Researcher: The target is a bacterial winged helix-turn-helix protein: MNLSLITREAVLAAMAECDHVGRDRFLEIYGFERARRYVLRHDGVHYDSKAIIGVAHRYVTGHPLTAGEFSGGRRTVGRLLTRLGFDVVTDGPR

The starting antibody Fv, with heavy (HC) and light (LC) chains each numbered sequentially, is: VH: EVQLLESGGGLVQPGGSLRLSCAASGFTFSIYAMSWVRQAPGKGLEWVSAILLLGDYIYYADSVKGRFTISRDNSKNTLYLQMNSLRAEDTAVYYCAKILNLRRGIGFWGQGTLVTVSS VL: DIVMTQSPDSLAVSLGERATINCKSSQSLFYSDHNRNLLAWYQQKPGQPPKLLIYWASKRESGVPDRFSGSGSGTDFTLTISSLQAEDVAVYYCQQSNSNTKTFGQGTKVEIK

Folding the sequences together gives this model.
């Protein structure tokens, strides 16, 4: 799976979609679960980093990735988001 | 620099139709939600409609639902509002609006185009 | 729809004095997904489109003078102009972004006394 296609603009677009439809609806539409450990933080808002990357793929290729197609871990989604200039934080006991 | 240029306003009779356009430049149009907001002369602001990035989520104010259709052509960087079954109360300046961050509200507004519905 | 009600409808304030505008929503504007209140304030001068002043109830938009401040939570919000200037003569609107169907308050006209 080639996540290198994901751009900063595509991530911003996925976050904007999430903001508009709401977090739970966004996760339901695309078949993702809430992030368990690593979250994307942008403008003081926490986003489900795996879901955001999966949907960002739609803004580059026209097709979102499913939750089963890739890992949401630190070395995959976390490193990608950090390389794109985003804050990825550890969401503690919540 | 961001520009939003509305056009297509004018005088129309009740029951008539009009199509507004908003030409966008200076930003990547396809990754921003867009909206129409109107203001009747001497009155307050009224949100009309919004359309998400790829056109798959569309919302209308109750006052225009069923009569107005928002759409976008991302290949032409253009937002549209098709207005059918126009009424006198639709008389307003119509602003094109860029929704940069849905958590903030409306960050950039066009100059507006006047629609007058009168016999 | 979330109904937004501003008070007063108009306000006359002497130069250098404090102007206070209230906005009340029919439902809470606290958005738990973002842990903040999704309330914005706009300024509209005659013949111009509106301009965003305050977002998230209390954050000033870039380039907005410090004399503008927003406060409140839930259903009750306030815009304060700490020292009114001549260029602040305008109509001010609150707007909620908590719902997919956005709504504005009716506006508050601020004039110099």
């Amino acid at each position: 799976m080639n996540l290198s296609l994901i751009t900063r603009e595509a991530v911003l677009a996925a976050m904007a979609e999430c903001d508009h439809v709401g977090r739970d609806r966004f996760l339901e539409i695309y078949g993702f679960e809430r992030a368990r450990r690593y979250v994307l933080r942008h403008d003081g808002v926490h986003y489900d980093s795996k879901a955001i990357i999966g949907v960002a793929h739609r803004y580059v290729t026209g097709h979102p990735l499913t939750a089963g197609e890739f890992s949401g871990g630190r070395r995959t989604v976390g490193r990608l988001l950090t390389r794109l200039g985003f804050d990825v934080v550890t969401d503690g006991p919540r | 620099e961001v520009q939003l240029l509305e056009s297509g306003g004018g005088l129309v009779q009740p029951g008539g139709s009009l199509r507004l356009s908003c030409a966008a430049s200076g930003f990547t149009f396809s990754i921003y939600a867009m909206s129409w907001v109107r203001q009747a002369p001497g009155k307050g602001l009224e949100w009309v409609s919004a359309i998400l990035l790829l056109g798959d989520y569309i919302y209308y104010a109750d006052s225009v639902k069923g009569r107005f259709t928002i759409s976008r052509d991302n290949s032409k960087n253009t937002l549209y509002l098709q207005m059918n079954s126009l009424r006198a109360e639709d008389t307003a300046v119509y602003y094109c609006a860029k929704i940069l961050n849905l958590r903030r509200g409306i960050g950039f507004w066009g100059q507006g185009t006047l629609v007058t519905v009168s016999s | 729809d979330i109904v937004m009600t501003q008070s007063p409808d108009s306000l006359a304030v002497s130069l250098g004095e404090r102007a206070t505008i209230n906005c009340k929503s029919s439902q809470s504007l606290f958005y738990s997904d973002h842990n903040r209140n999704l309330l914005a304030w706009y300024q509209q001068k005659p013949g111009q489109p509106p301009k965003l002043l305050i977002y998230w109830a209390s954050k000033r938009e870039s380039g907005v003078p410090d004399r503008f401040s927003g406060s409140g939570s839930g259903t009750d919000f306030t815009l304060t102009i700490s020292s009114l200037q001549a260029e602040d003569v305008a109509v001010y609107y609150c707007q909620q972004s908590n719902s997919n169907t956005k709504t504005f308050g009716q506006g508050t006209k601020v004039e110099i006394k």

Modeller: Every structure and binding outcome here is computed, not measured.

Researcher: What does HC L53->Y in CDR-H2 do?

Modeller: It is strongly disfavored by the calculation. The leucine rests against target A13 and Y59, both in helices, while the tyrosine variant has no reliable placement. Its polar ring tip may suit this spot poorly.

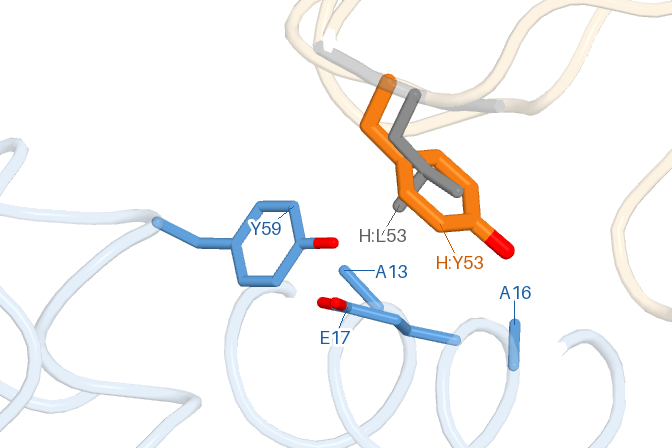
HC L53->Y near target A13 and Y59, with the old side chain gray, the new one orange and target residues blue. Throughout, dashed lines are the polar contacts of just the one model drawn; the description keeps to bonds found in a majority of the models.

Researcher: And HC R103->Y in CDR-H3?

Modeller: Predicted affinity decreases sharply. The arginine lies against target D19, and without it the binding mode is uncertain. A flexible, positive side chain probably suits that acidic site better than a neutral ring.

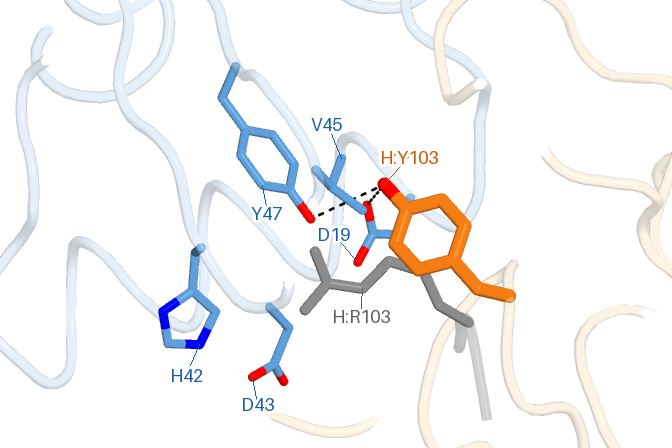
HC R103->Y near target D19 and H42.

Researcher: What about pairing HC R103->Y with LC R36->N in CDR-L1?

Modeller: The modelled interface deteriorates severely, with no dependable pose. LC R36 normally hydrogen-bonds to the backbone of target D43, in a loop. Asparagine has less reach, but the HC mutation is already damaging alone, so the LC contribution is unclear.

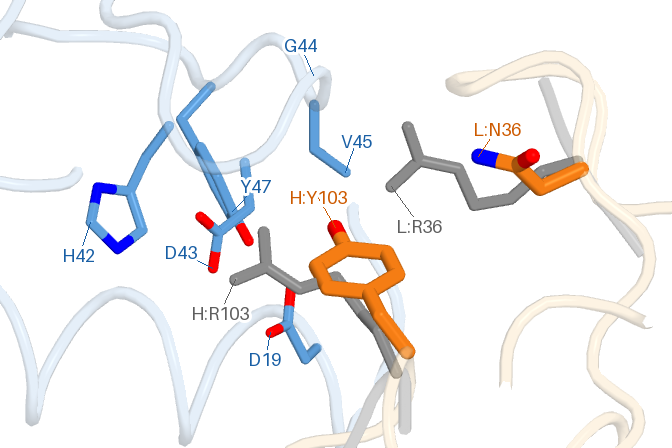
HC R103->Y/LC R36->N near target D19 and D43.

Researcher: How does HC L54->F in CDR-H2 fare?

Modeller: Predicted affinity increases, and this variant becomes the baseline. Both side chains contact target R58 and Y59, but a flat ring plausibly fits better against arginine and tyrosine. HC I31 also reaches target Y59, while HC L53 loses target A13.

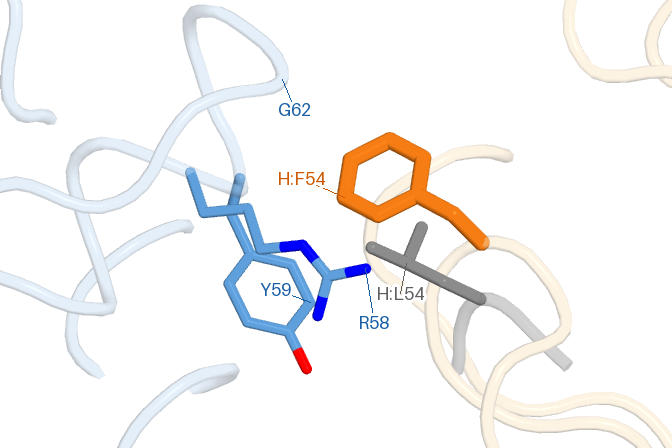
HC L54->F beside target R58 and Y59.

Researcher: What happens with HC L53->N/L102->H, spanning CDR-H2 and CDR-H3?

Modeller: Predicted affinity is essentially unchanged, so the baseline stays. HC N53 retains the contact with target Y59. Whereas HC L102 leans on target H20, the histidine hydrogen-bonds to target D19, H42 and Y47 in a shifted pose. Meanwhile HC F54 loses target R58, and HC Y59 loses its hydrogen bond to target H20. Gains and losses seem to cancel.

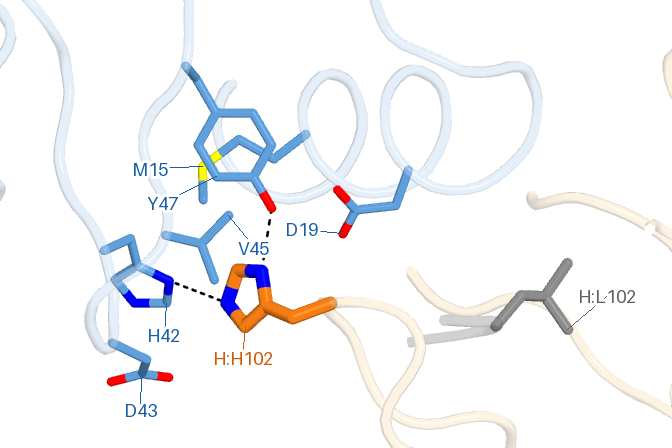
HC L102->H among target D19, H42 and Y47.

Researcher: And HC L52->A/D56->E, both in CDR-H2?

Modeller: The calculation heavily disfavors the pair. In the baseline, HC L52 sits against target H20 and HC D56 forms a salt bridge with target R58; the variant has no convincing pose. Alanine removes hydrophobic surface and glutamate extends the charge outward, so either could be responsible.

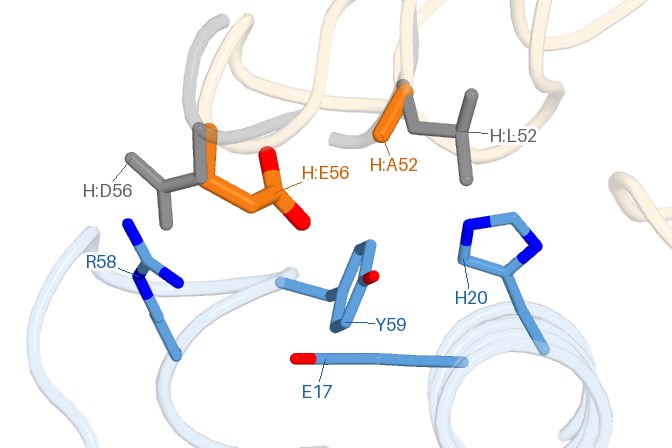
HC L52->A/D56->E near target H20 and R58.

Researcher: What does LC K59->R in CDR-L2 change?

Modeller: The modelled interface is about as good as before, and the baseline stands. The lysine has no stable target contact, and arginine only grazes target D43. This position seems too peripheral for the swap to matter.

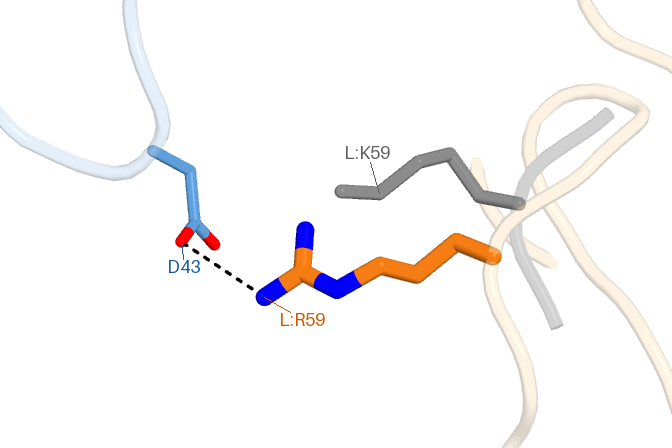
LC K59->R near target D43.

Researcher: How about HC Y32->E/LC Y31->I, in the first CDR of each chain?

Modeller: Predicted affinity decreases steeply. HC Y32 only brushes target E9, whereas LC Y31 hydrogen-bonds to the backbone of target D19. The variant cannot be placed with confidence. Isoleucine's side chain cannot make that bond, and glutamate may repel target E9, but the effects are not separated.

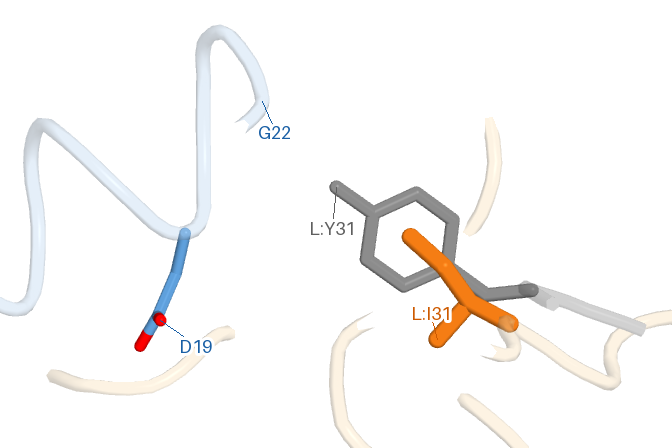
LC Y31->I near target D19 and G22.

Researcher: What comes of HC Y59->L/R103->T, in CDR-H2 and CDR-H3?

Modeller: The modelled interface deteriorates markedly. HC Y59 contacts and hydrogen-bonds to target H20, while HC R103 lies along target D19 and H20 and bonds to their backbone. With the shorter replacements no clear pose emerges, perhaps because two grips on the same helix weaken together.

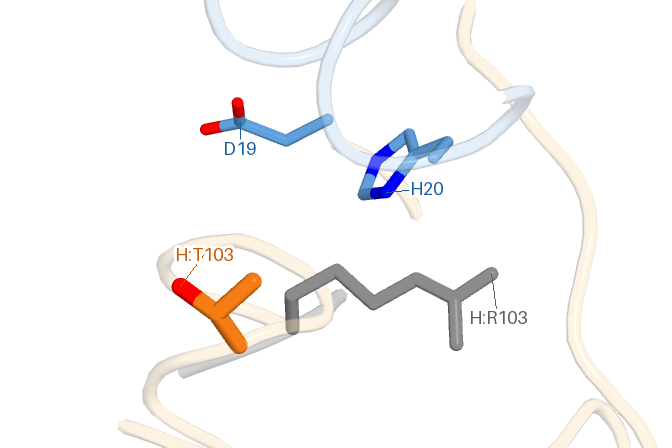
HC R103->T near target D19 and H20.

Researcher: And HC L102->F alone?

Modeller: It is disfavored by the calculation. Leucine touches target H20, but phenylalanine finds no lasting partner. HC Y59 also loses target H20 and LC W56 loses target D43, although HC Y57 gains target I29. The ring may unsettle its neighbours without offering histidine's compensating hydrogen bonds.

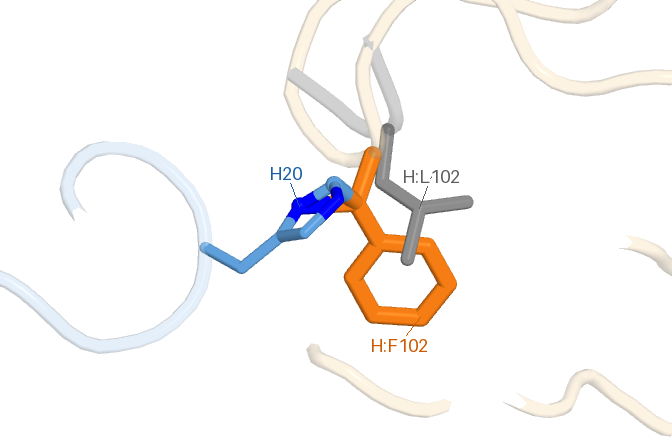
HC L102->F near target H20.

Researcher: What about HC L102->F/R103->N together?

Modeller: Predicted affinity decreases greatly. HC F102 now meets target M15 and H42 instead of H20. HC N103 merely skims target D19, without arginine's backbone bonds, and HC N101 and LC Y31 lose their hydrogen bonds to that aspartate too. The new hydrophobic contacts apparently cannot replace this polar network.

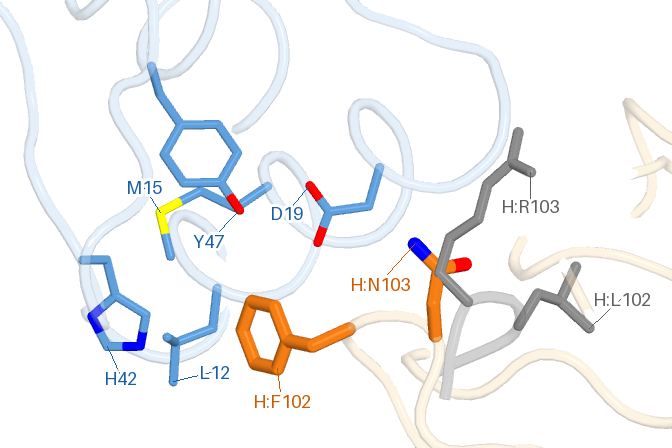
HC L102->F/R103->N near target M15, D19 and H42.

Researcher: How does HC Y59->K/N101->G, in CDR-H2 and CDR-H3, compare?

Modeller: The calculation strongly disfavors it, leaving the pose unresolved. Baseline HC N101 touches target A16 and hydrogen-bonds to target D19, and glycine has no side chain for either job. Lysine also removes the ring that meets target H20. Both losses could contribute.

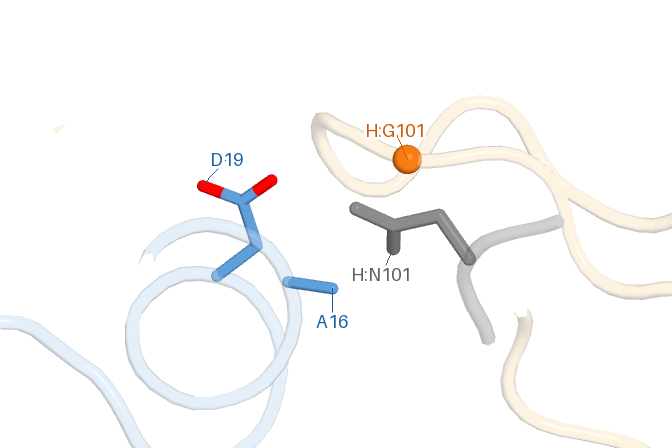
HC N101->G near target A16 and D19.

Researcher: And HC Y59->R by itself?

Modeller: The modelled interface deteriorates drastically, with no trustworthy placement. Arginine can donate hydrogen bonds, yet does not stand in for tyrosine at target H20. Together with the leucine and lysine variants, this suggests the site wants both ring and hydroxyl.

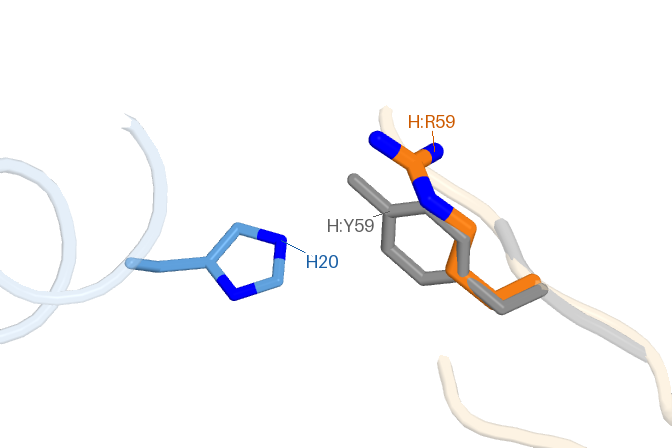
HC Y59->R near target H20.

Researcher: What does LC Y31->S do alone?

Modeller: Predicted affinity decreases substantially, and the binding mode becomes uncertain. Serine keeps a hydroxyl but is probably too short to reach the backbone of target D19 as tyrosine does. Isoleucine could not supply that bond either.

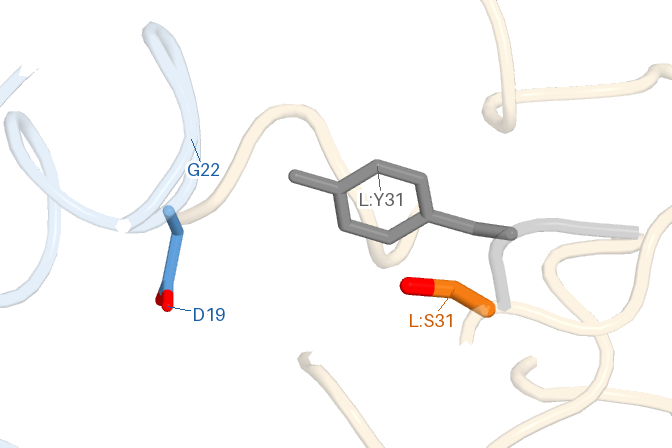
LC Y31->S near target D19 and G22.

Researcher: What about HC L53->F with LC N98->L in CDR-L3?

Modeller: The modelled interface improves, and both mutations enter the baseline. HC F53 keeps target Y59 and adds target E17, though HC L102 loses target H20. LC position 98 has no consistent target contact before or after, so the phenylalanine is the likelier cause, but it is not isolated. The earlier tyrosine result may therefore reflect its hydroxyl or the different neighbour at HC 54, rather than size.

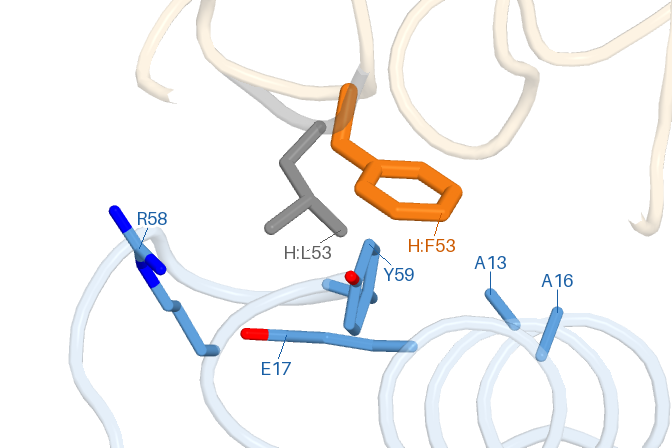
HC L53->F near target E17 and Y59.

Researcher: And HC I31->L/F53->P, in CDR-H1 and CDR-H2?

Modeller: The pair is strongly favored by the calculation and becomes the baseline. HC L31 keeps isoleucine's contacts with target E9 and Y59 and adds target A13. HC P53 gives up target E17 but holds target Y59, and HC L102 regains target H20. Leucine may fit the helix face better while proline stiffens its loop; neither can take sole credit.

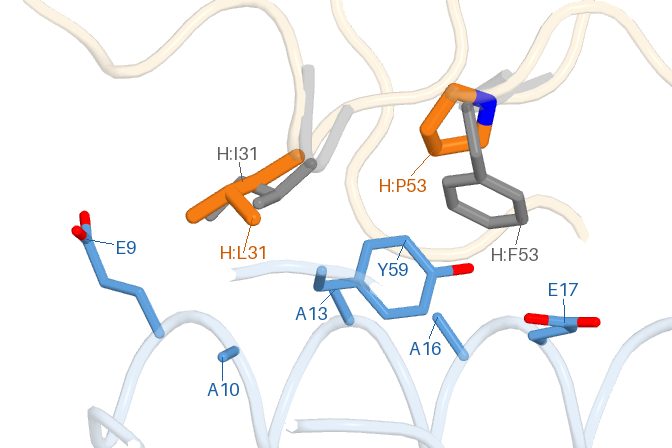
HC I31->L/F53->P near target E9, A13, E17 and Y59.

Researcher: What happens with HC D56->A/N101->F?

Modeller: Predicted affinity decreases by a wide margin. Alanine forfeits the salt bridge to target R58. HC F101 covers target L12, A13 and A16, but lacks asparagine's hydrogen bond to target D19. HC L102 also leaves target H20, and HC R103 no longer rests on target D19. Added nonpolar contact seems a poor trade for these interactions.

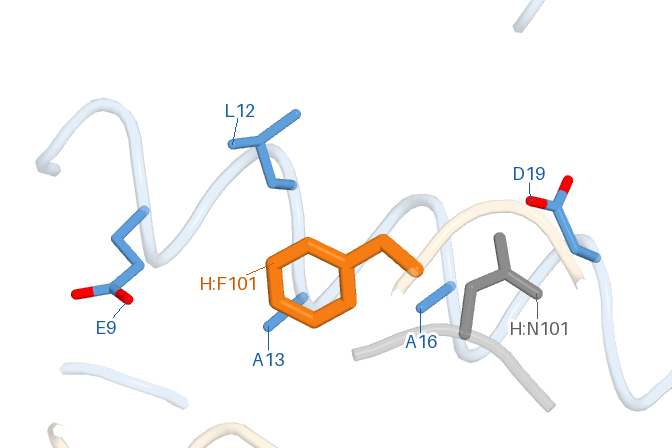
HC N101->F near target L12, A13, A16 and D19.

Researcher: Which design is best overall?

Modeller: The one carrying HC I31->L/L53->P/L54->F and LC N98->L. Its modelled interface is confident and far better than the starting one: VH: EVQLLESGGGLVQPGGSLRLSCAASGFTFSLYAMSWVRQAPGKGLEWVSAILPFGDYIYYADSVKGRFTISRDNSKNTLYLQMNSLRAEDTAVYYCAKILNLRRGIGFWGQGTLVTVSS VL: DIVMTQSPDSLAVSLGERATINCKSSQSLFYSDHNRNLLAWYQQKPGQPPKLLIYWASKRESGVPDRFSGSGSGTDFTLTISSLQAEDVAVYYCQQSLSNTKTFGQGTKVEIK

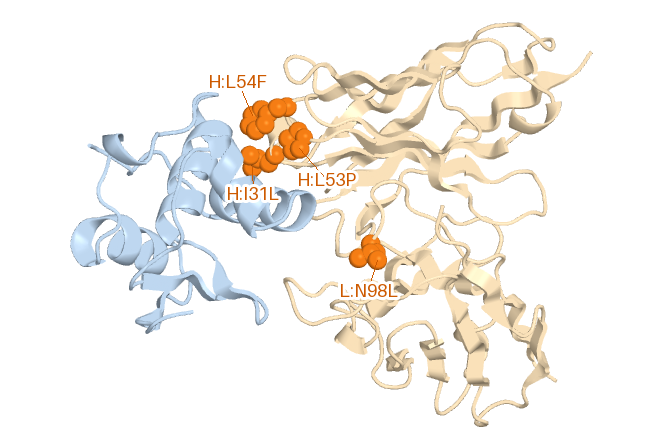
The final complex, with the target pale blue, the binder pale orange and side chains that differ from the start as orange spheres.

Researcher: What does this target want from a binder?

Modeller: The predictions favor long or polar side chains that hydrogen-bond around target D19 and H20: HC Y59, N101 and R103, and LC Y31 and H34. HC L52 and L102 add nonpolar contact with target H20, HC Y57 covers target V21, and LC R36 and W56 hold target D43.

Around target A13, R58 and Y59, they favor hydrophobic fit: leucine at HC 31 together with proline at HC 53, an aromatic ring at HC 54, and HC D56 alongside to pair with target R58.

They argue against tyrosine at HC 53, phenylalanine at HC 102, and replacing HC Y59, HC R103 or LC Y31. Variants that alter HC D56 or N101 also fare poorly, though only combinations are tested. Above all, avoid trading the hydrogen bonds at target D19 and H20 for hydrophobic bulk.